Editing a minibinder against a transglutaminase-like protein

The target was a transglutaminase-like putative cysteine protease from Actinomycetes.

Target sequence: MADSKVPELQALAPVADYLFGDDVVQTDDPGVRSIADRLLGESVDRTDYARRAFEFVRDEVAHSWDADDPRVTVTAGEVLESRVGLCYAKSHLLTAVLRVGGVPTALCYQWLVDDGYYMLHGLVAVSLEGRWHRLDARGNKAGVDAQFDLDVERLAWPVRPELGERDFPTLHVSPPPQVIRALRSVDDIRSLATGGLGVLPDPEPGNSPYVADSETVNVGRVSSTDS

Starting binder: MRKRKGKSWEEYTLEELEELFEEIKEEAEDPDELFALVKELFREYGVPDSGARKIFREFEKRGLLDDLFSSGRGFFSRN

Structure prediction before any mutation:
Amino acid sequence: MADSKVPELQALAPVADYLFGDDVVQTDDPGVRSIADRLLGESVDRTDYARRAFEFVRDEVAHSWDADDPRVTVTAGEVLESRVGLCYAKSHLLTAVLRVGGVPTALCYQWLVDDGYYMLHGLVAVSLEGRWHRLDARGNKAGVDAQFDLDVERLAWPVRPELGERDFPTLHVSPPPQVIRALRSVDDIRSLATGGLGVLPDPEPGNSPYVADSETVNVGRVSSTDS
Amino acid sequence: MRKRKGKSWEEYTLEELEELFEEIKEEAEDPDELFALVKELFREYGVPDSGARKIFREFEKRGLLDDLFSSGRGFFSRN
């Protein structure tokens, strides 16, 4: 059977670059290090650590919309302190925790459709057992059953190509600046533009951040498509 | 097994850090274990990630990471 559901993921850098933090993926944050230390101490190996970190973020950090919490968190430390975040922010925390423990971890994205609007969804990928595996710690609810599974990918929402949804294959070392600017442009998640898709740009890997003001977002239009 | 205390990571030369890295490389059984051991070492020595990234960049410039990627011992990178 040749049904490939997972895109061919594309690293932008040597795998070692996905082990270090930045001012958003804050591997140096004391709280982040404290959580990582605890999970490392409980784990029997690297895969067990990755599973525990995934489950911690999935289950103990509420998704902003599920919790009806308007705060906009961005950095790993903010997310850990508040225990709430959008999918992008939760991915920043998960990436930071995993990288502290020596698991190369990338940020990645999907273009999904909700009620006729495109929206960007953020998740991560980890390098384990010689390949990249996507993990989605968005948070479970009715109709969403994301799991840690290195054999069969279990995301919150697998793409539906017939609706124009797509996986972005790019594995980012750091969050795209356009995503960060969008999150920091508001104080309330309800102020993000319509459908949660507003100013969150397409994280196209071939484009440098120098064109952030010219982002293109296809809101309310299903491309004619084709084939 | 590496245990050092009281010495600032800035006091180590790049050659000393390279020696420690090579020793860990010989100890690790696969690349994933190598990454975990390296991050553990940097944490033990108090190296912040900003410093650790610079050290890895210097190792890359010297070709020290090429063996891990070109040998194909379980590393995965799609470029």

Every structure and every effect on binding below was a computational prediction, not a measurement.

1. The first mutant was A36V/R43H/F69L. Predicted call: reduced binding. In the starting design, R43 on the binder's second helix formed a salt bridge with target D37, while binder A36 and F69 only grazed the target. Histidine is shorter than arginine and mostly uncharged, so it may have lost that bridge, but the mutant could not be placed reliably enough to tell.

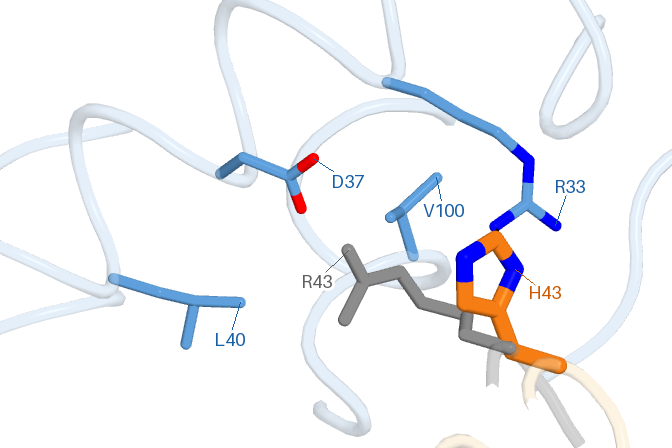
R43H near target R33, D37, L40 and V100, with the old side chain gray, the new one orange and target residues blue. The close-ups each come from a single predicted structure, whose polar contacts are dashed; the discussion ignores those that don't recur across predictions.

2. The D32E/F56M mutant was predicted to engage the target more strongly than the running best did. On the second helix, binder E32 kept aspartate's hydrogen bond to the target E129 backbone and also reached target R46 and L128. On the third, binder M56 stayed against target F20 but gave up phenylalanine's contact with target A16. Longer reach or a more flexible hydrophobic side chain could have helped. Both edits were carried forward.

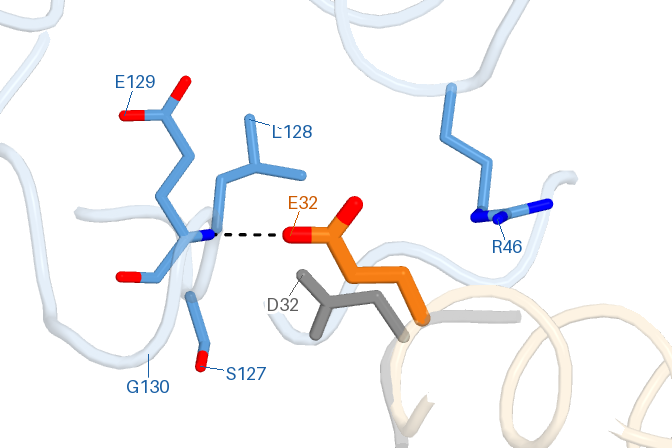
D32E beside target R46, L128 and E129.

3. K39M/D49E/F69D was expected to leave the binder far less able to bind. Binder M39 lost lysine's hydrogen bond to the target L19 backbone and its contact with target V100, and D69, in a loop, no longer touched target A16. On the third helix, binder E49 retained aspartate's contacts with target F20, G21 and T27. The binder shifted, breaking its R43 bridge to target D37 and its R53 bond to the target F20 backbone, which may have contributed.

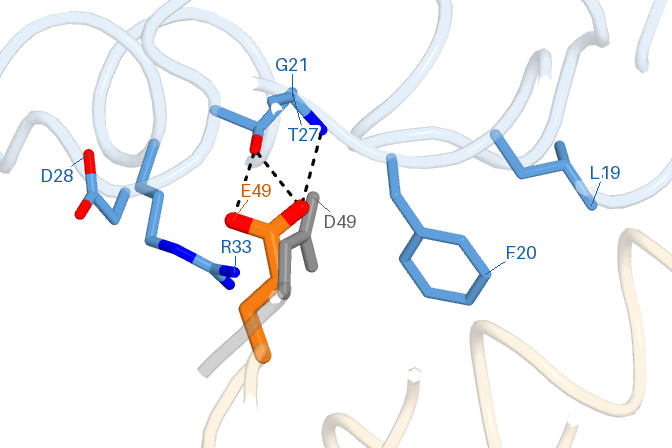
D49E near target F20, G21, T27 and D28.

4. E33A/D49E rendered the binder less potent in the prediction. Binder position 33 went from no stable contact to brushing target R46. Binder E49 kept its hydrogen bonds and gained a salt bridge with target R33, but left target F20 as the binder moved. The longer side chain perhaps fitted this spot poorly, despite the new charge pair.

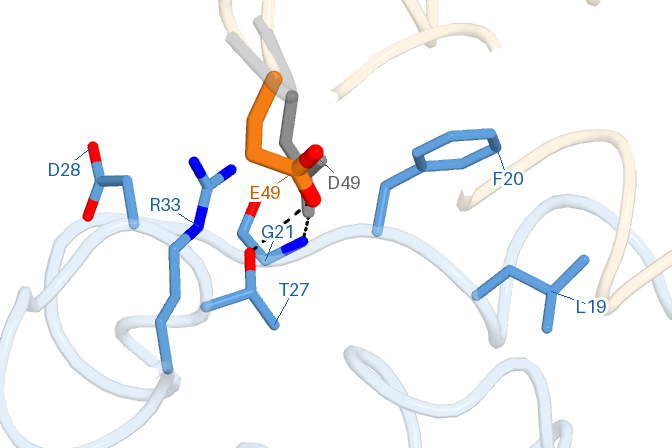
D49E with target F20, G21, T27 and R33.

5. The mutant V38L/R43Y/M56L was classified as reducing predicted affinity. Binder Y43 replaced the salt bridge with hydrogen bonds and packing along target R33, D37, L40 and V100. Binder L56 still met target F20, whereas L38 lost valine's faint contact with it. In the shifted complex, binder E32 left target L128 and E129, and binder F35 left target P104. Gains at one position apparently did not repay losses elsewhere.

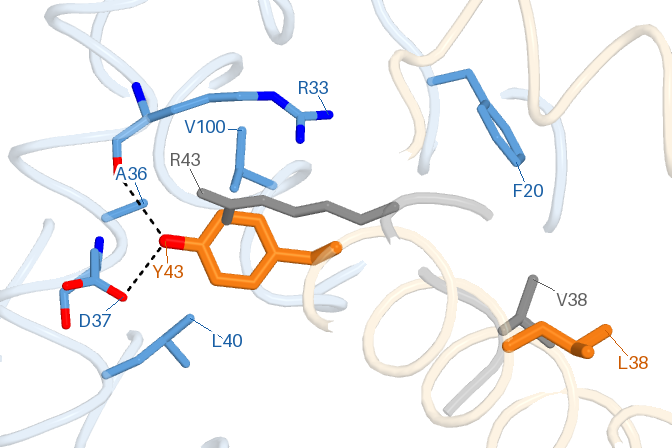
R43Y and V38L with target F20, R33, D37, L40 and V100.

6. With E32D/V38T/S71G in place, the target was predicted to be engaged better than by the running best. Restored binder D32 held target L128 and the E129 backbone, and after a shift, binder A36 took over the packing against target R46. Neither binder T38 nor the loop residue G71 made a lasting contact, so the contacts did not clearly explain the gain. Glutamate at 32 was evidently dispensable. All three edits were kept.

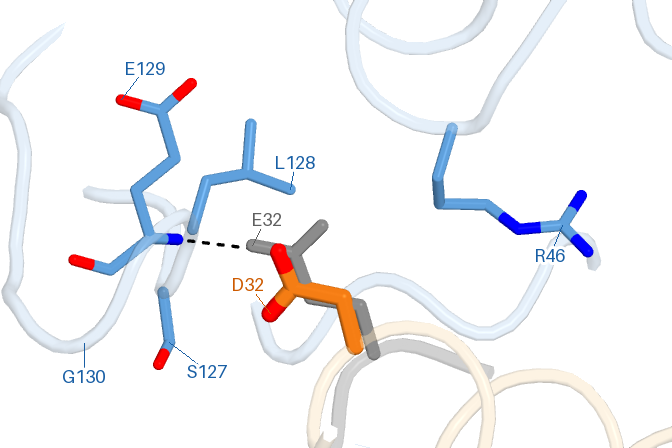
E32D beside target R46, L128 and E129.

7. Next came A36H/K39V/F69E. Predicted call: enhanced binding. Binder H36 kept alanine's packing against target R46 and added hydrogen bonds to that residue and the target G101 backbone, as a ring able to both donate and accept them can. Binder V39 retained only target L19 and G102 among lysine's partners, and E69 gave up light contacts around target A16. The binder shifted, bringing its E60 against target P14. Histidine was a plausible contributor, though untested alone. All three edits were carried forward.

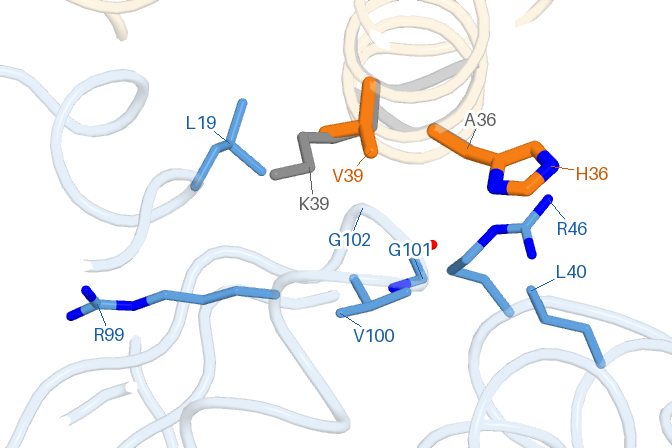
K39V and A36H with target L19, R46, G101 and G102.

8. The F35L/A52L mutant was predicted to engage the target far less strongly than the running best did. Binder F35 had covered a hydrophobic patch of target V15, L19 and P104; leucine reached only A16 and L19. Binder L52, like alanine, lay against target F20, but binder F42 lost its contact with that ring. The larger residue at 52 may have crowded it.

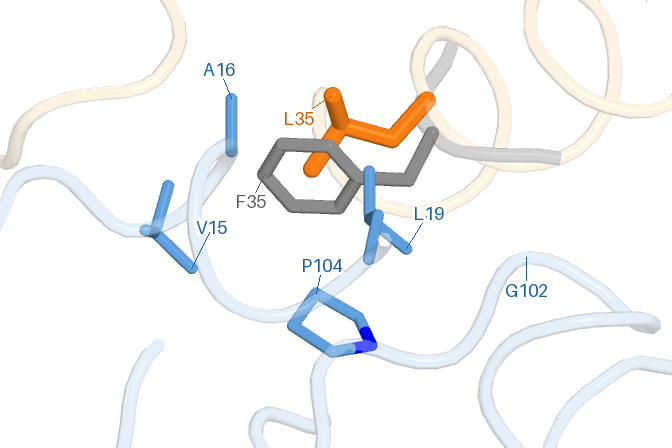
F35L near target V15, A16, L19 and P104.

9. T13S/F35L was expected to leave the binder less able to bind. Binder position 13, in a loop, had no stable target contact before or after. Binder L35 held target L19 and P104 but lost V15, suggesting that leucine was too small for the patch. The milder decline than in mutant 8 also suggested that A52L had added harm there.

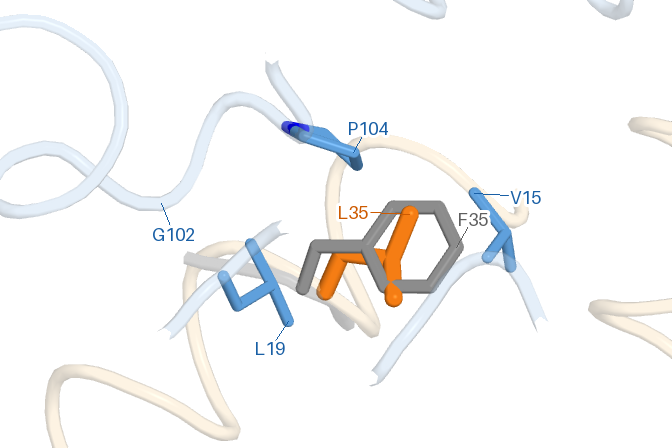
F35L with target V15, L19 and P104.

10. I24V/F35L/E40Q lowered the binder's predicted potency. Position 24, on the binder's first helix, stayed off the interface, and Q40 gained only glancing contact with target L40, V100 and G101. Binder L35 kept all of phenylalanine's partners this time, so lost contacts did not explain the result. Still, every mutant carrying F35L had fared worse, suggesting that the broad aromatic ring fitted better.

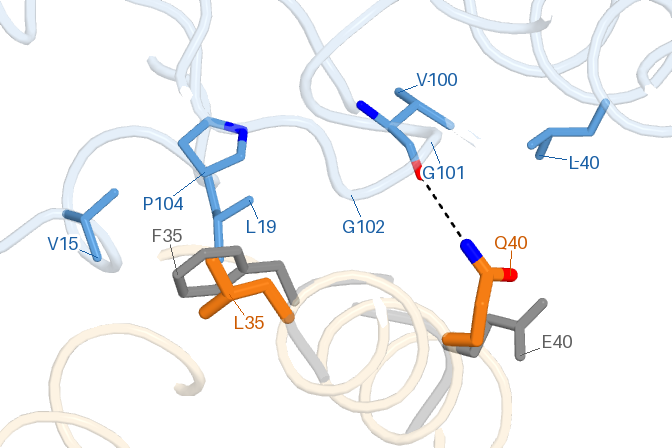
F35L and E40Q with target V15, L19, L40, V100, G101 and P104.

11. The mutant K25Y/S50K was classified as roughly neutral for predicted affinity. Neither binder position, on the first and third helices respectively, made steady target contact before or after, which probably explained the tolerance. The running best was retained.

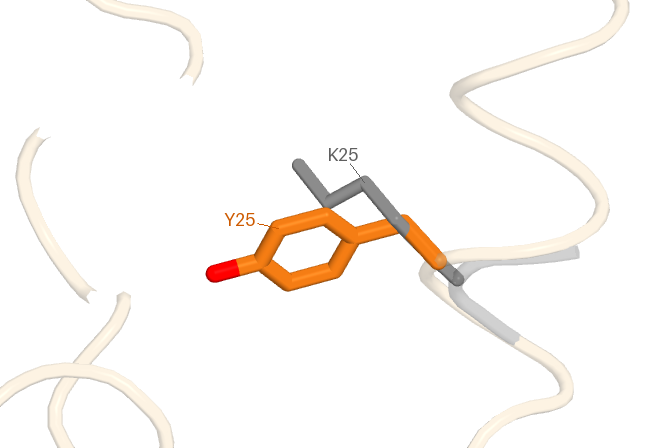
K25Y, with no target residue close enough to draw.

12. With D32A/F42Y/A52M in place, predicted engagement was far worse than for the running best, and no reliable complex emerged. Alanine removed the binder carboxylate suited to bonding with the target E129 backbone. Binder F42 and A52 had both rested against target F20, where an added hydroxyl or a long methionine might not fit. Any of the three could have been responsible.

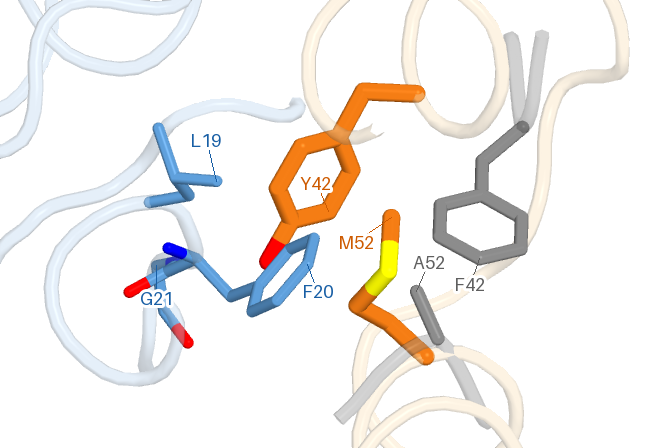
F42Y and A52M overlaid on the earlier design's pose, near target L19, F20 and G21.

13. The next mutant was D32L/A52E/N79E. Predicted call: greatly reduced binding, with no dependable placement on the target. Leucine's side chain could not replace the hydrogen bond from binder D32, and glutamate at 52 would have put bulk and charge against the nonpolar ring of target F20. The binder's terminal N79 had made no stable contact, making it the least likely cause.

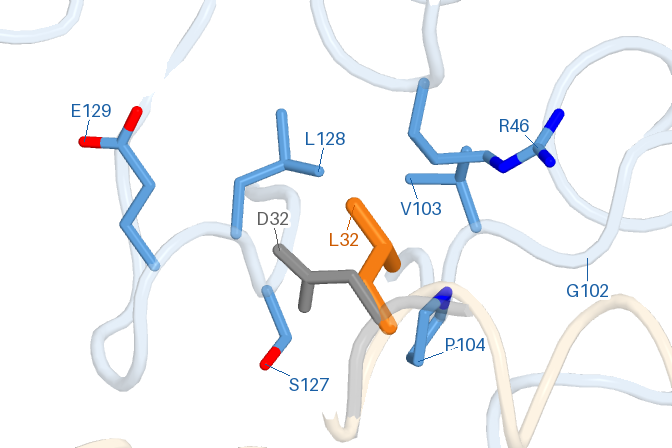
D32L overlaid on the earlier design's pose, near target R46, L128 and E129.

14. The F42I/D49E/E60D mutant was predicted to engage the target far less strongly than the running best did, and its position was uncertain. The edits removed the binder's aromatic ring beside target F20, lengthened the residue bonded to target G21 and T27, and shortened the one touching target P14. Every mutant with D49E had lost ground, although that edit was never tested alone.

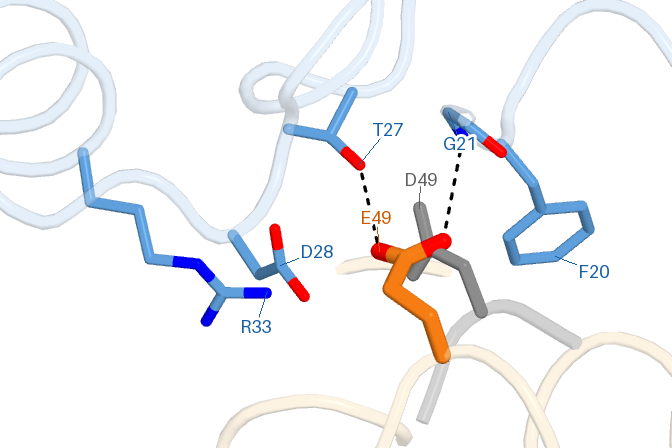
D49E near target F20, G21, T27 and D28.

15. V39K/R53F/R57H was expected to leave the binder far less able to bind, and it yielded no trustworthy complex. On the binder's third helix, R53 had hydrogen-bonded to the backbone of target D17 and F20, and R57 had formed a salt bridge with target D17. Phenylalanine and histidine lack arginine's reach and dependable charge. Earlier designs had accommodated lysine at 39, so the lost arginines were the likelier cause.

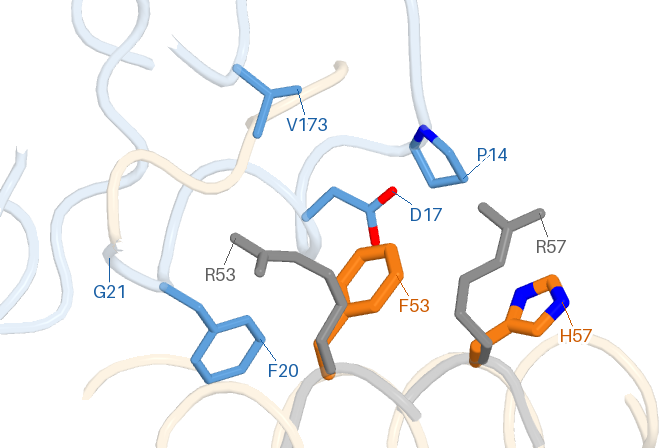
R53F and R57H overlaid on the earlier design's pose, near target D17, F20 and G21.

16. H36F/D49S/A52G left the binder's predicted potency about the same. Binder F36 traded histidine's hydrogen bonds for packing against target L40 while staying on target R46. Binder S49 preserved the bonds to target G21 and T27 and added bonds to target D28, while G52 only skimmed target F20. Small residues seemed acceptable at 49 and 52, although gains and losses may have cancelled. These edits were not kept.

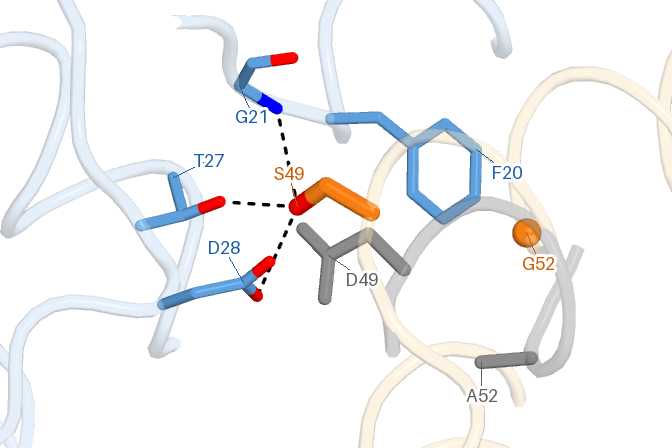
D49S and A52G with target F20, G21, T27 and D28.

The best design overall was mutant 7, which differed from the start by A36H/V38T/K39V/F56M/F69E/S71G. Its interface was modelled with confidence, and its predicted binding was far better than the starting design's.

Final binder: MRKRKGKSWEEYTLEELEELFEEIKEEAEDPDELFHLTVELFREYGVPDSGARKIMREFEKRGLLDDLESGGRGFFSRN

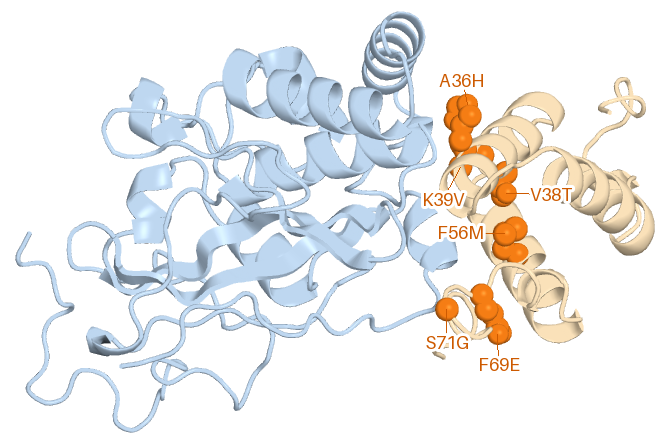
The final complex, with the target pale blue, the binder pale orange and side chains that differ from the start as orange spheres.

The predictions favored a hydrophobic center on the binder's second and third helices. Binder F42, A52, M56 and the long side chain of R53 surrounded target F20, with 52 best kept small. Aromatic binder F35 covered target V15, L19 and P104, and compact V39 met target L19 and G102.

Around that center, they favored polar binder residues of suitable length: an acid at 32 for the target E129 backbone, aspartate or serine at 49 for target G21 and T27, and arginines at 43 for target D37 and at 53 and 57 for target D17. A ring at 36, histidine or perhaps phenylalanine, suited target R46. The changes to avoid, inferred from combined edits, were leucine at 35, glutamate at 49, bulk at 52, a nonpolar residue at 32, and replacement of F42 or those arginines.